Side-chain swaps in a minibinder against a UspA domain

The target was a UspA domain-containing protein from Eubacteriales, and the sequence used may represent a single domain of it.

Target sequence: MFKKIMVATDGSAQAEKALKTAVDLAKTEEAVLTILSVTPVTDMGSEGMIGLSRAEAAKMEVPFLRKAQEYAANHNVDARTLTLYGHPGQVIVDYLNGHPHDLAVLGHRGMSNIQAFLMGSVAYKVANLAPCAVLIVK

Starting binder, 80 residues: RNFSFTLIIDYDGDAEEMAASVKANFKENLRYLKKPDPKFYDEILKLLDEFLEKVKGAKSLHEFIKPFIEFHRDLKKLSQ

Here is the predicted structure of the unmutated complex.
Amino acid sequence: MFKKIMVATDGSAQAEKALKTAVDLAKTEEAVLTILSVTPVTDMGSEGMIGLSRAEAAKMEVPFLRKAQEYAANHNVDARTLTLYGHPGQVIVDYLNGHPHDLAVLGHRGMSNIQAFLMGSVAYKVANLAPCAVLIVK
Amino acid sequence: RNFSFTLIIDYDGDAEEMAASVKANFKENLRYLKKPDPKFYDEILKLLDEFLEKVKGAKSLHEFIKPFIEFHRDLKKLSQ
């Protein structure tokens, strides 16, 4: 049925709900899970896009990705992590266009969105532009 | 140009709420489609009705998500 799932996370509580949902789906479907984090350029506090290669940025490990991978492993889900840099919505869409998935899973809001009842700009952009089905978890 | 839609799921909700959410979001997305072809509209609505019938009585996300992915794939084929 479907074998490749991507979940985007920024370490927020809403992203954690999306992660748990994606792990549960991947377990039941025996799917491979990609756990993707996008670090916005402004969060780097510098012009990091100039000072870092994309390969170096992708290898940066953040504590919540390690925790997410351990969570997946504890549920017998084959998961890999990936960190990318840039505007989260655009980066996620570009990634999905270059790497086909059956389902993309996102939280309804991220770390900086305190209006909990509105769809975040990242989720909106991905839902409208992604080449695959998108599940947004509240 | 890809056609897609947003599914908003309350994490603690059930499948009946998920289906209603998809239907509402899909109808909203249709308002932004400015296609003059009524046959395209009819085929889209047919796919929606088939999806909603498949998830009628669904009790879990797992029963919902497979038909949802198939619905999205069918919509993409139609737009190509």

The site comprised the target strand from V134 to K138, the stretch from A127 to A133 before it, and a neighbouring surface formed by M1, F2, D102, L103 and the helix carrying L25. Binder residues L7 to I9 paired with that strand, while the binder's third helix lay across the neighbouring surface. All structures and binding changes were computed from predicted interfaces, and none was measured. Each mutant was compared with the parent sequence, meaning the best design up to that point.

The first mutant combined D to E at position 10, L to I at 61, K to L at 66 and I to V at 69, and predicted binding was essentially unchanged. Binder E10 formed a salt bridge with target K138, and V69 still met target F2 and L103. However, the pose shifted and some backbone hydrogen bonds along the strand were lost, perhaps cancelling any gain.

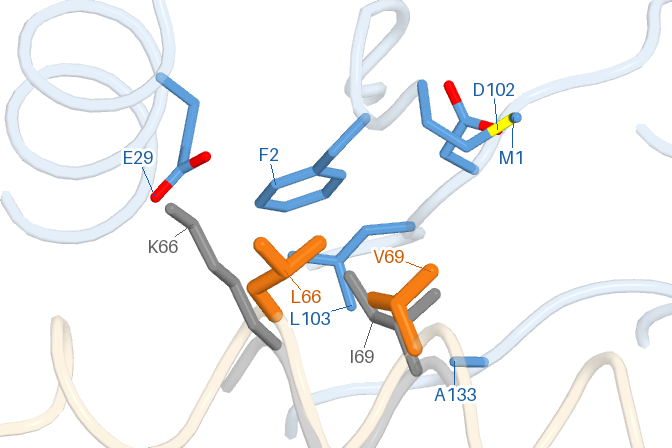
I to V at 69 and K to L at 66 near target M1, F2 and L103, with old side chains gray, new ones orange and target residues blue. Each close-up shows one of several predicted models, with close polar atoms joined by dashes; only those that persist from model to model count as bonds in the text.

Swapping I to M at position 9, I to M at 65, I to R at 69 and K to E at 76 was predicted to impair binding severely. No reliable complex emerged. Binder I69 had rested against target F2 and L103, a hydrophobic patch probably ill suited to arginine, though any of the swaps could have contributed.

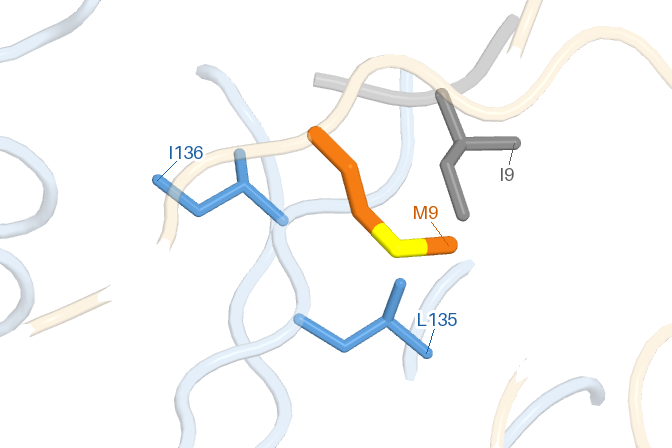
I to M at 9, overlaid on the parent pose, beside target L135 and I136.

With F to R at position 5, D to N at 10 and K to Q at 66, predicted binding stayed about level. Binder R5 hydrogen-bonded to target N128, and Q66 to the backbone of target M1. These positions evidently tolerated polar replacements, but the added bonds brought no net benefit.

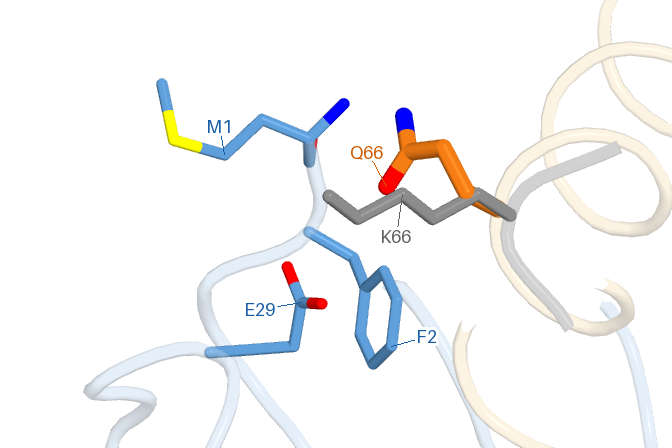
K to Q at 66 near target M1, F2 and E29.

A mutant carrying L to Y at position 61, H to L at 62 and K to I at 66 was predicted to impair binding. Binder Y61 left target L25 for T21 and D24, while L62 could not make the histidine's hydrogen bonds to target D24 and T28. Binder I65 also lost target F2 and L103, suggesting a less well seated helix.

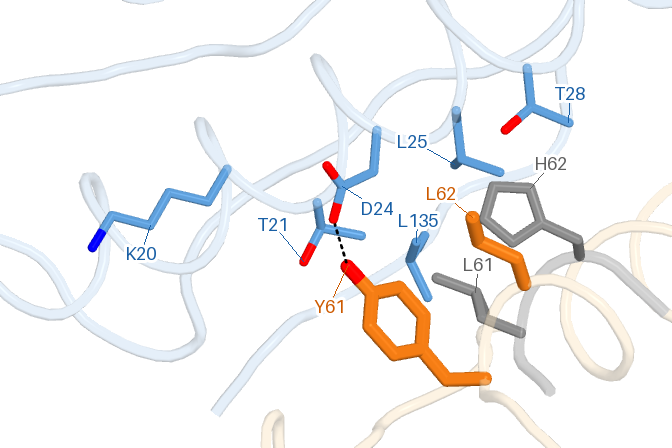
H to L at 62 and L to Y at 61 near target T21, D24, L25 and T28.

N to H at position 2, I to E at 65, I to A at 69 and K to A at 76 together caused a large predicted loss of binding. The binder could not be placed with confidence. Both isoleucines had covered target F2 and L103, so a charge at one and a much shorter side chain at the other plausibly undid that packing.

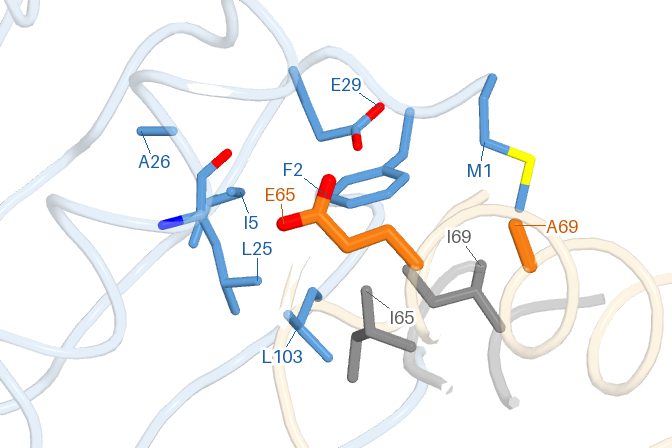
I to E at 65 and I to A at 69, overlaid on the parent pose, near target F2, L25 and L103.

The combination of L to E at position 7, K to Y at 66, I to F at 69 and K to M at 76 was predicted to impair binding greatly, leaving no dependable pose. Glutamate put a charge where binder L7 had met hydrophobic target L135. Methionine also could not replace the hydrogen bond from binder K76 to the backbone of target P131.

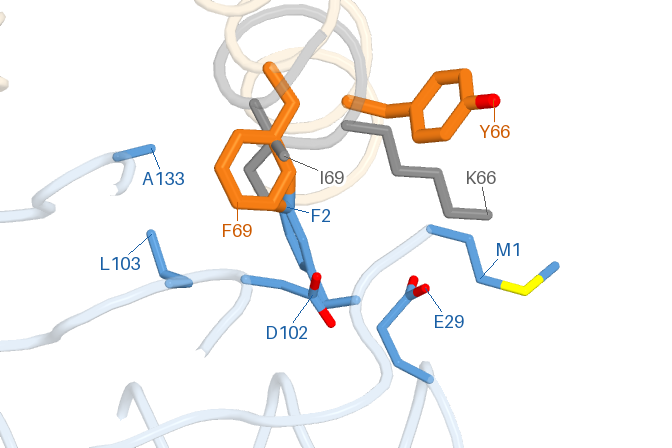
I to F at 69 and K to Y at 66 near target M1, F2 and L103.

When F to I at position 5 and F to Q at 68 accompanied L to E at 7, predicted binding again fell sharply. The complex was too uncertain to interpret. Polar side chains had replaced both binder L7 against target L135 and binder F68 against target A133, probably weakening the nonpolar surface where strand and helix met the target.

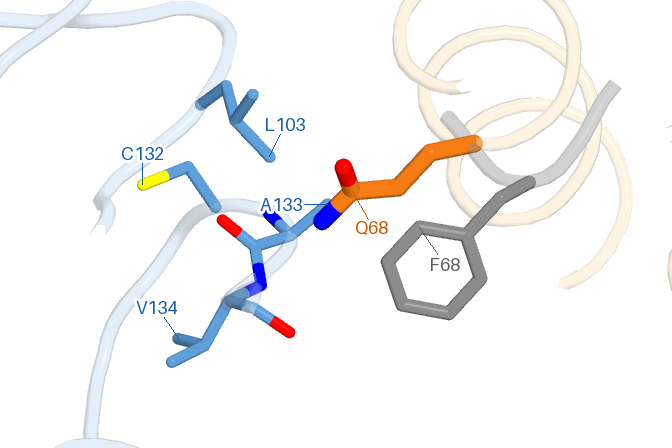
F to Q at 68, overlaid on the parent pose, near target C132, A133 and V134.

Swaps of S to M at position 4, Y to H at 11 and R to Y at 73 made little difference to predicted binding. Binder M4 gave up hydrogen bonds to the target backbone, H11 lost target K17, and Y73 traded the salt bridge with target D102 for a hydrogen bond. New contacts from binder N2 and F3 around target Y124, A127 and N128 may have compensated.

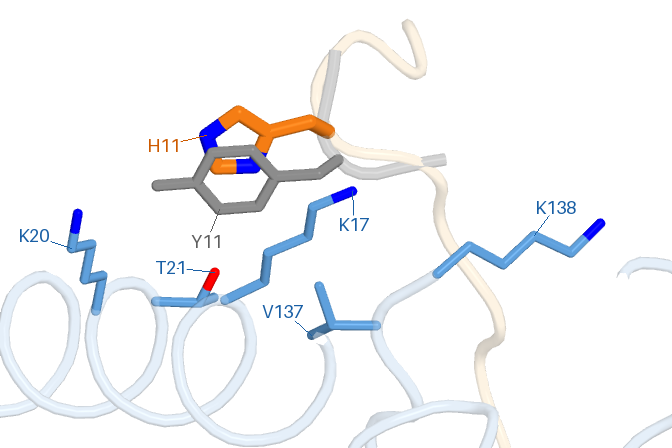
Y to H at 11 near target K17 and K138.

Changing N to L at position 2, H to F at 62 and R to L at 73 was predicted to impair binding. Binder F62 still touched target D24, L25 and T28 but could not hydrogen-bond, and L73 no longer engaged target D102. Both sites offered polar partners, which nonpolar side chains probably served poorly.

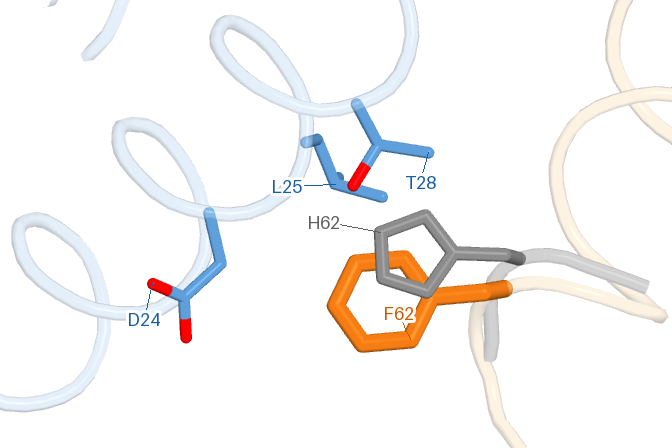
H to F at 62 beside target D24, L25 and T28.

For L to S at position 7, I to N at 65 and R to K at 73, the prediction was much weaker binding. No credible arrangement was found. Lysine preserved the charge facing target D102, so the likelier cause was the loss of hydrophobic side chains against target L135, F2 and L103.

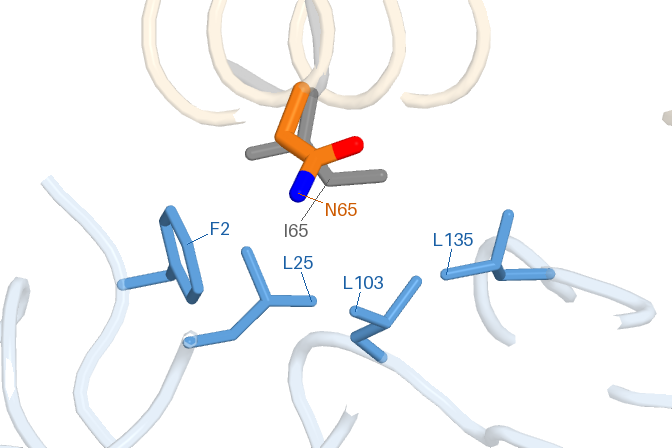
I to N at 65, overlaid on the parent pose, among target F2, L25, L103 and L135.

F to L at position 5, L to E at 7 and L to E at 61 were jointly predicted to impair binding heavily, and the binder's placement became uncertain. The original leucines had contacted target L135 and L25. Burying carboxylates against those nonpolar residues would be expected to carry a high cost.

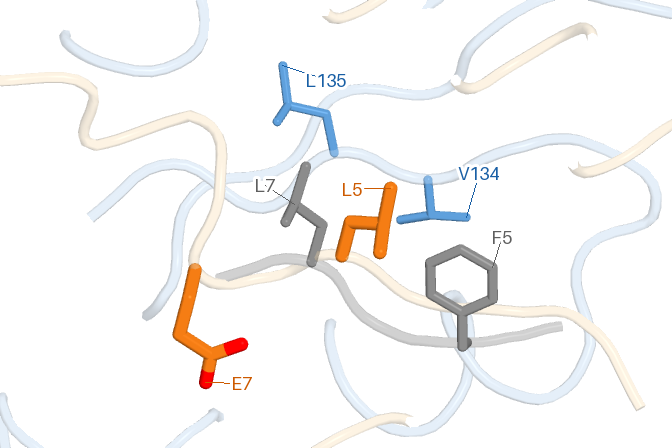
L to E at 7 and F to L at 5, overlaid on the parent pose, beside target V134 and L135.

A mutant with S to N at position 4, Y to A at 11 and K to T at 59 was predicted to improve binding and became the parent sequence. Binder N4 kept the hydrogen bonds to the backbone of target A127 and N128, and also reached that of A130. Binder A11 gave up target K17, and T59 stayed clear of the target. The longer reach of the asparagine amide may have helped, although it was not tested alone.

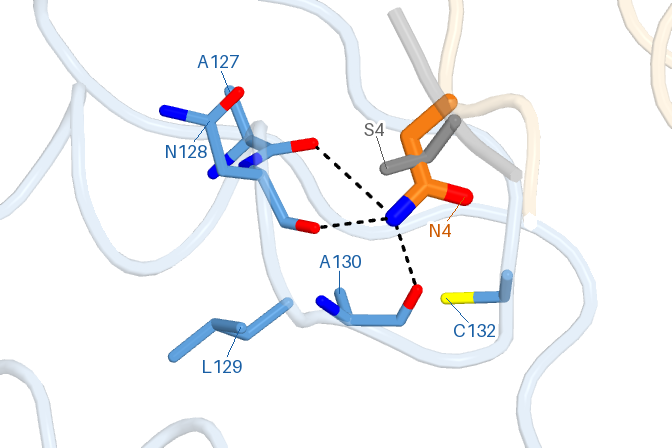
S to N at 4 beside target A127, N128 and A130.

On this background, L to N at position 7, I to V at 9 and F to W at 68 were predicted to impair binding. Binder N7 lost target L135 and its backbone pairing with V134 and I136, and V9 lost target V137 and K138. Binder W68 still met target A133, so loosened strand pairing seemed the likelier explanation.

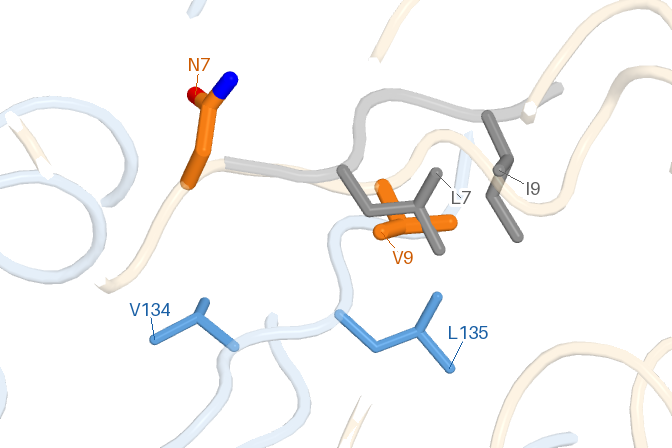
I to V at 9 and L to N at 7 beside target V134 and L135, with the parent overlaid on the mutant pose.

Combining I to E at position 8, L to F at 61, H to W at 62 and E to L at 70 led to a steep drop in predicted binding. No trustworthy pose remained. Binder I8 had lain against target M119, I136 and K138, a largely nonpolar setting, and the larger rings at 61 and 62 may have crowded the target helix around L25.

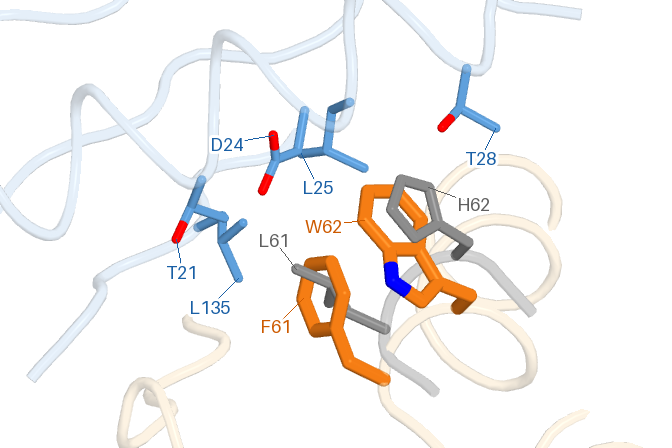
H to W at 62 and L to F at 61 near target D24, L25 and T28.

G to A at position 13, N to D at 25, V to L at 55 and H to S at 62 were predicted to improve binding, and all were carried forward. Only position 62 contacted the target, where serine kept a contact with T28 but dropped the histidine's hydrogen bonds. Those bonds were therefore dispensable here. Binder A11 gained a backbone hydrogen bond with target K138. A small polar residue at 62 may have let the binder settle better, or the other swaps may have acted through its fold.

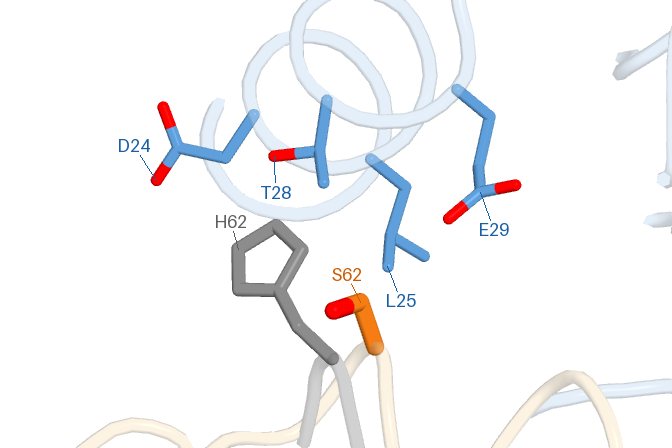
H to S at 62 near target D24, T28 and E29.

Swapping L to Y at position 7, I to V at 8, I to V at 9 and A to S at 11 was predicted to impair binding substantially. Binder Y7 lost the side-chain contact with target L135, and S11 lost the backbone bond to target K138. Both valines retained the earlier contacts, which pointed tentatively to the ends of the paired segment.

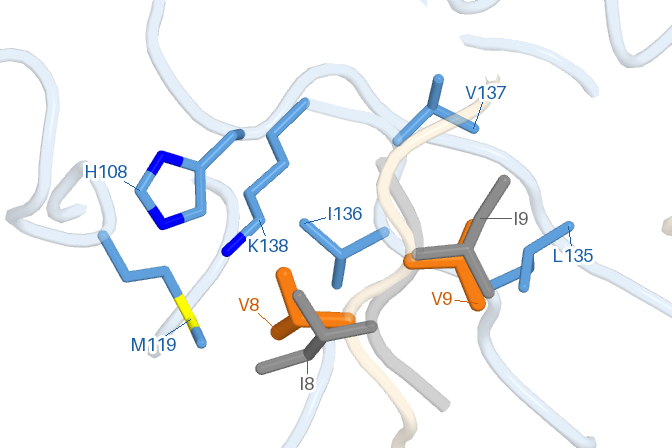
I to V at 9 and at 8 beside target L135, I136, V137 and K138.

With T to L at position 6, L to I at 61, I to V at 69 and H to T at 72, predicted binding was far weaker. Binder L6 exchanged target I136 for M119, and the shorter T72 lost target C132. The swaps at 61 and 69 kept their contacts and had appeared in a neutral mutant. That cast suspicion on 6 and 72, though the modest contact changes did not explain so large a loss.

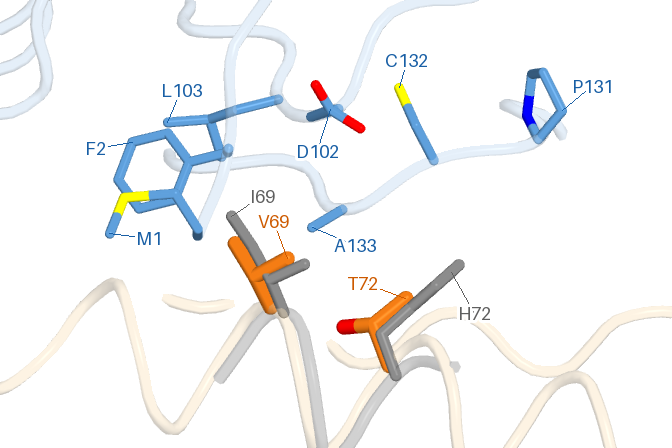
I to V at 69 and H to T at 72 near target F2, C132 and A133.

N to E at position 4, A to E at 11, F to L at 68 and H to F at 72 were predicted to impair binding markedly. The pose shifted, and binder E11 lost the backbone bond to target K138. Binder F72 moved toward target F2 and L135, while L61 lost target L25 and I65 lost target F2 and L135. New contacts, including a salt bridge from binder D25 to target K138, apparently could not offset the displaced helix.

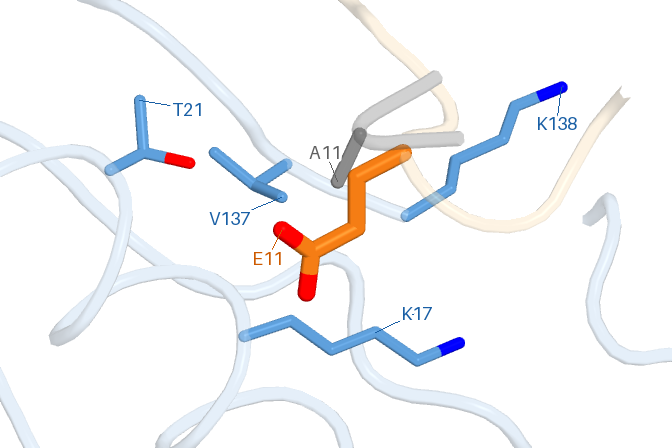
A to E at 11 near target K17, V137 and K138.

A mutant with I to V at position 8, I to V at 65 and K to R at 66 was predicted to improve binding, and these swaps were retained. Binder R66 moved from target M1 to F2 and formed a salt bridge with target E29, to which binder S62 now hydrogen-bonded. Binder V65 gave up target L135 but kept F2, L25 and L103, and V8 kept target I136 and K138. The polar contacts at E29, beside largely preserved hydrophobic packing, offered a plausible but unisolated explanation.

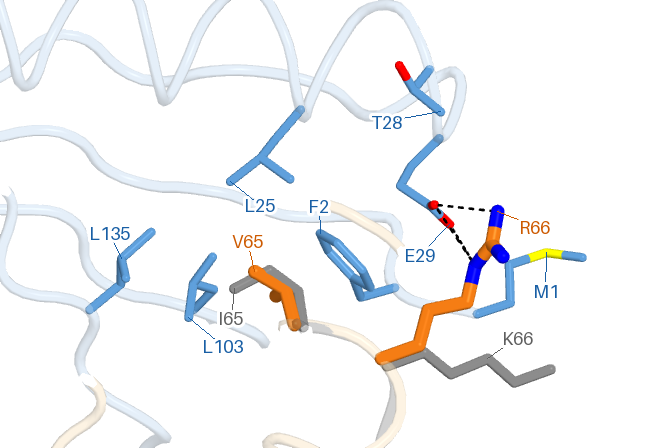
I to V at 65 and K to R at 66 near target F2, L25, E29 and L103.

This mutant was the best design overall, with a confidently modelled interface and much stronger predicted binding than the start. It differed from the start by N4, V8, A11, A13, D25, L55, T59, S62, V65 and R66.

Final binder: RNFNFTLVIDADADAEEMAASVKADFKENLRYLKKPDPKFYDEILKLLDEFLEKLKGATSLSEFVRPFIEFHRDLKKLSQ

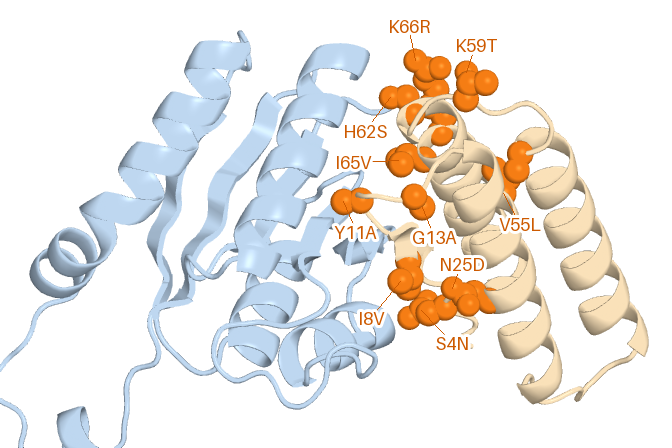
The final complex, with the target pale blue, the binder pale orange and side chains that differ from the start as orange spheres.

The predictions favored a binder strand paired with target V134 to K138, with leucine at position 7 and isoleucine at 9 against L135, valine or isoleucine at 8, and alanine at 11. On the helix, they favored L61 and branched aliphatic residues at 65 and 69 over target F2, L25 and L103, with F68 and H72 near target A133. Around this core they favored polar binder residues: N4 by the backbone of target N128, a small S62 and a cationic R66 at target E29, R73 or another hydrogen-bond donor at target D102, and K76 at target P131. Mutants with polar or charged residues in the hydrophobic core, larger rings at 61 or 62, or any tested replacement for L7 all fared worse. Because swaps always came in groups, these preferences remained inferences.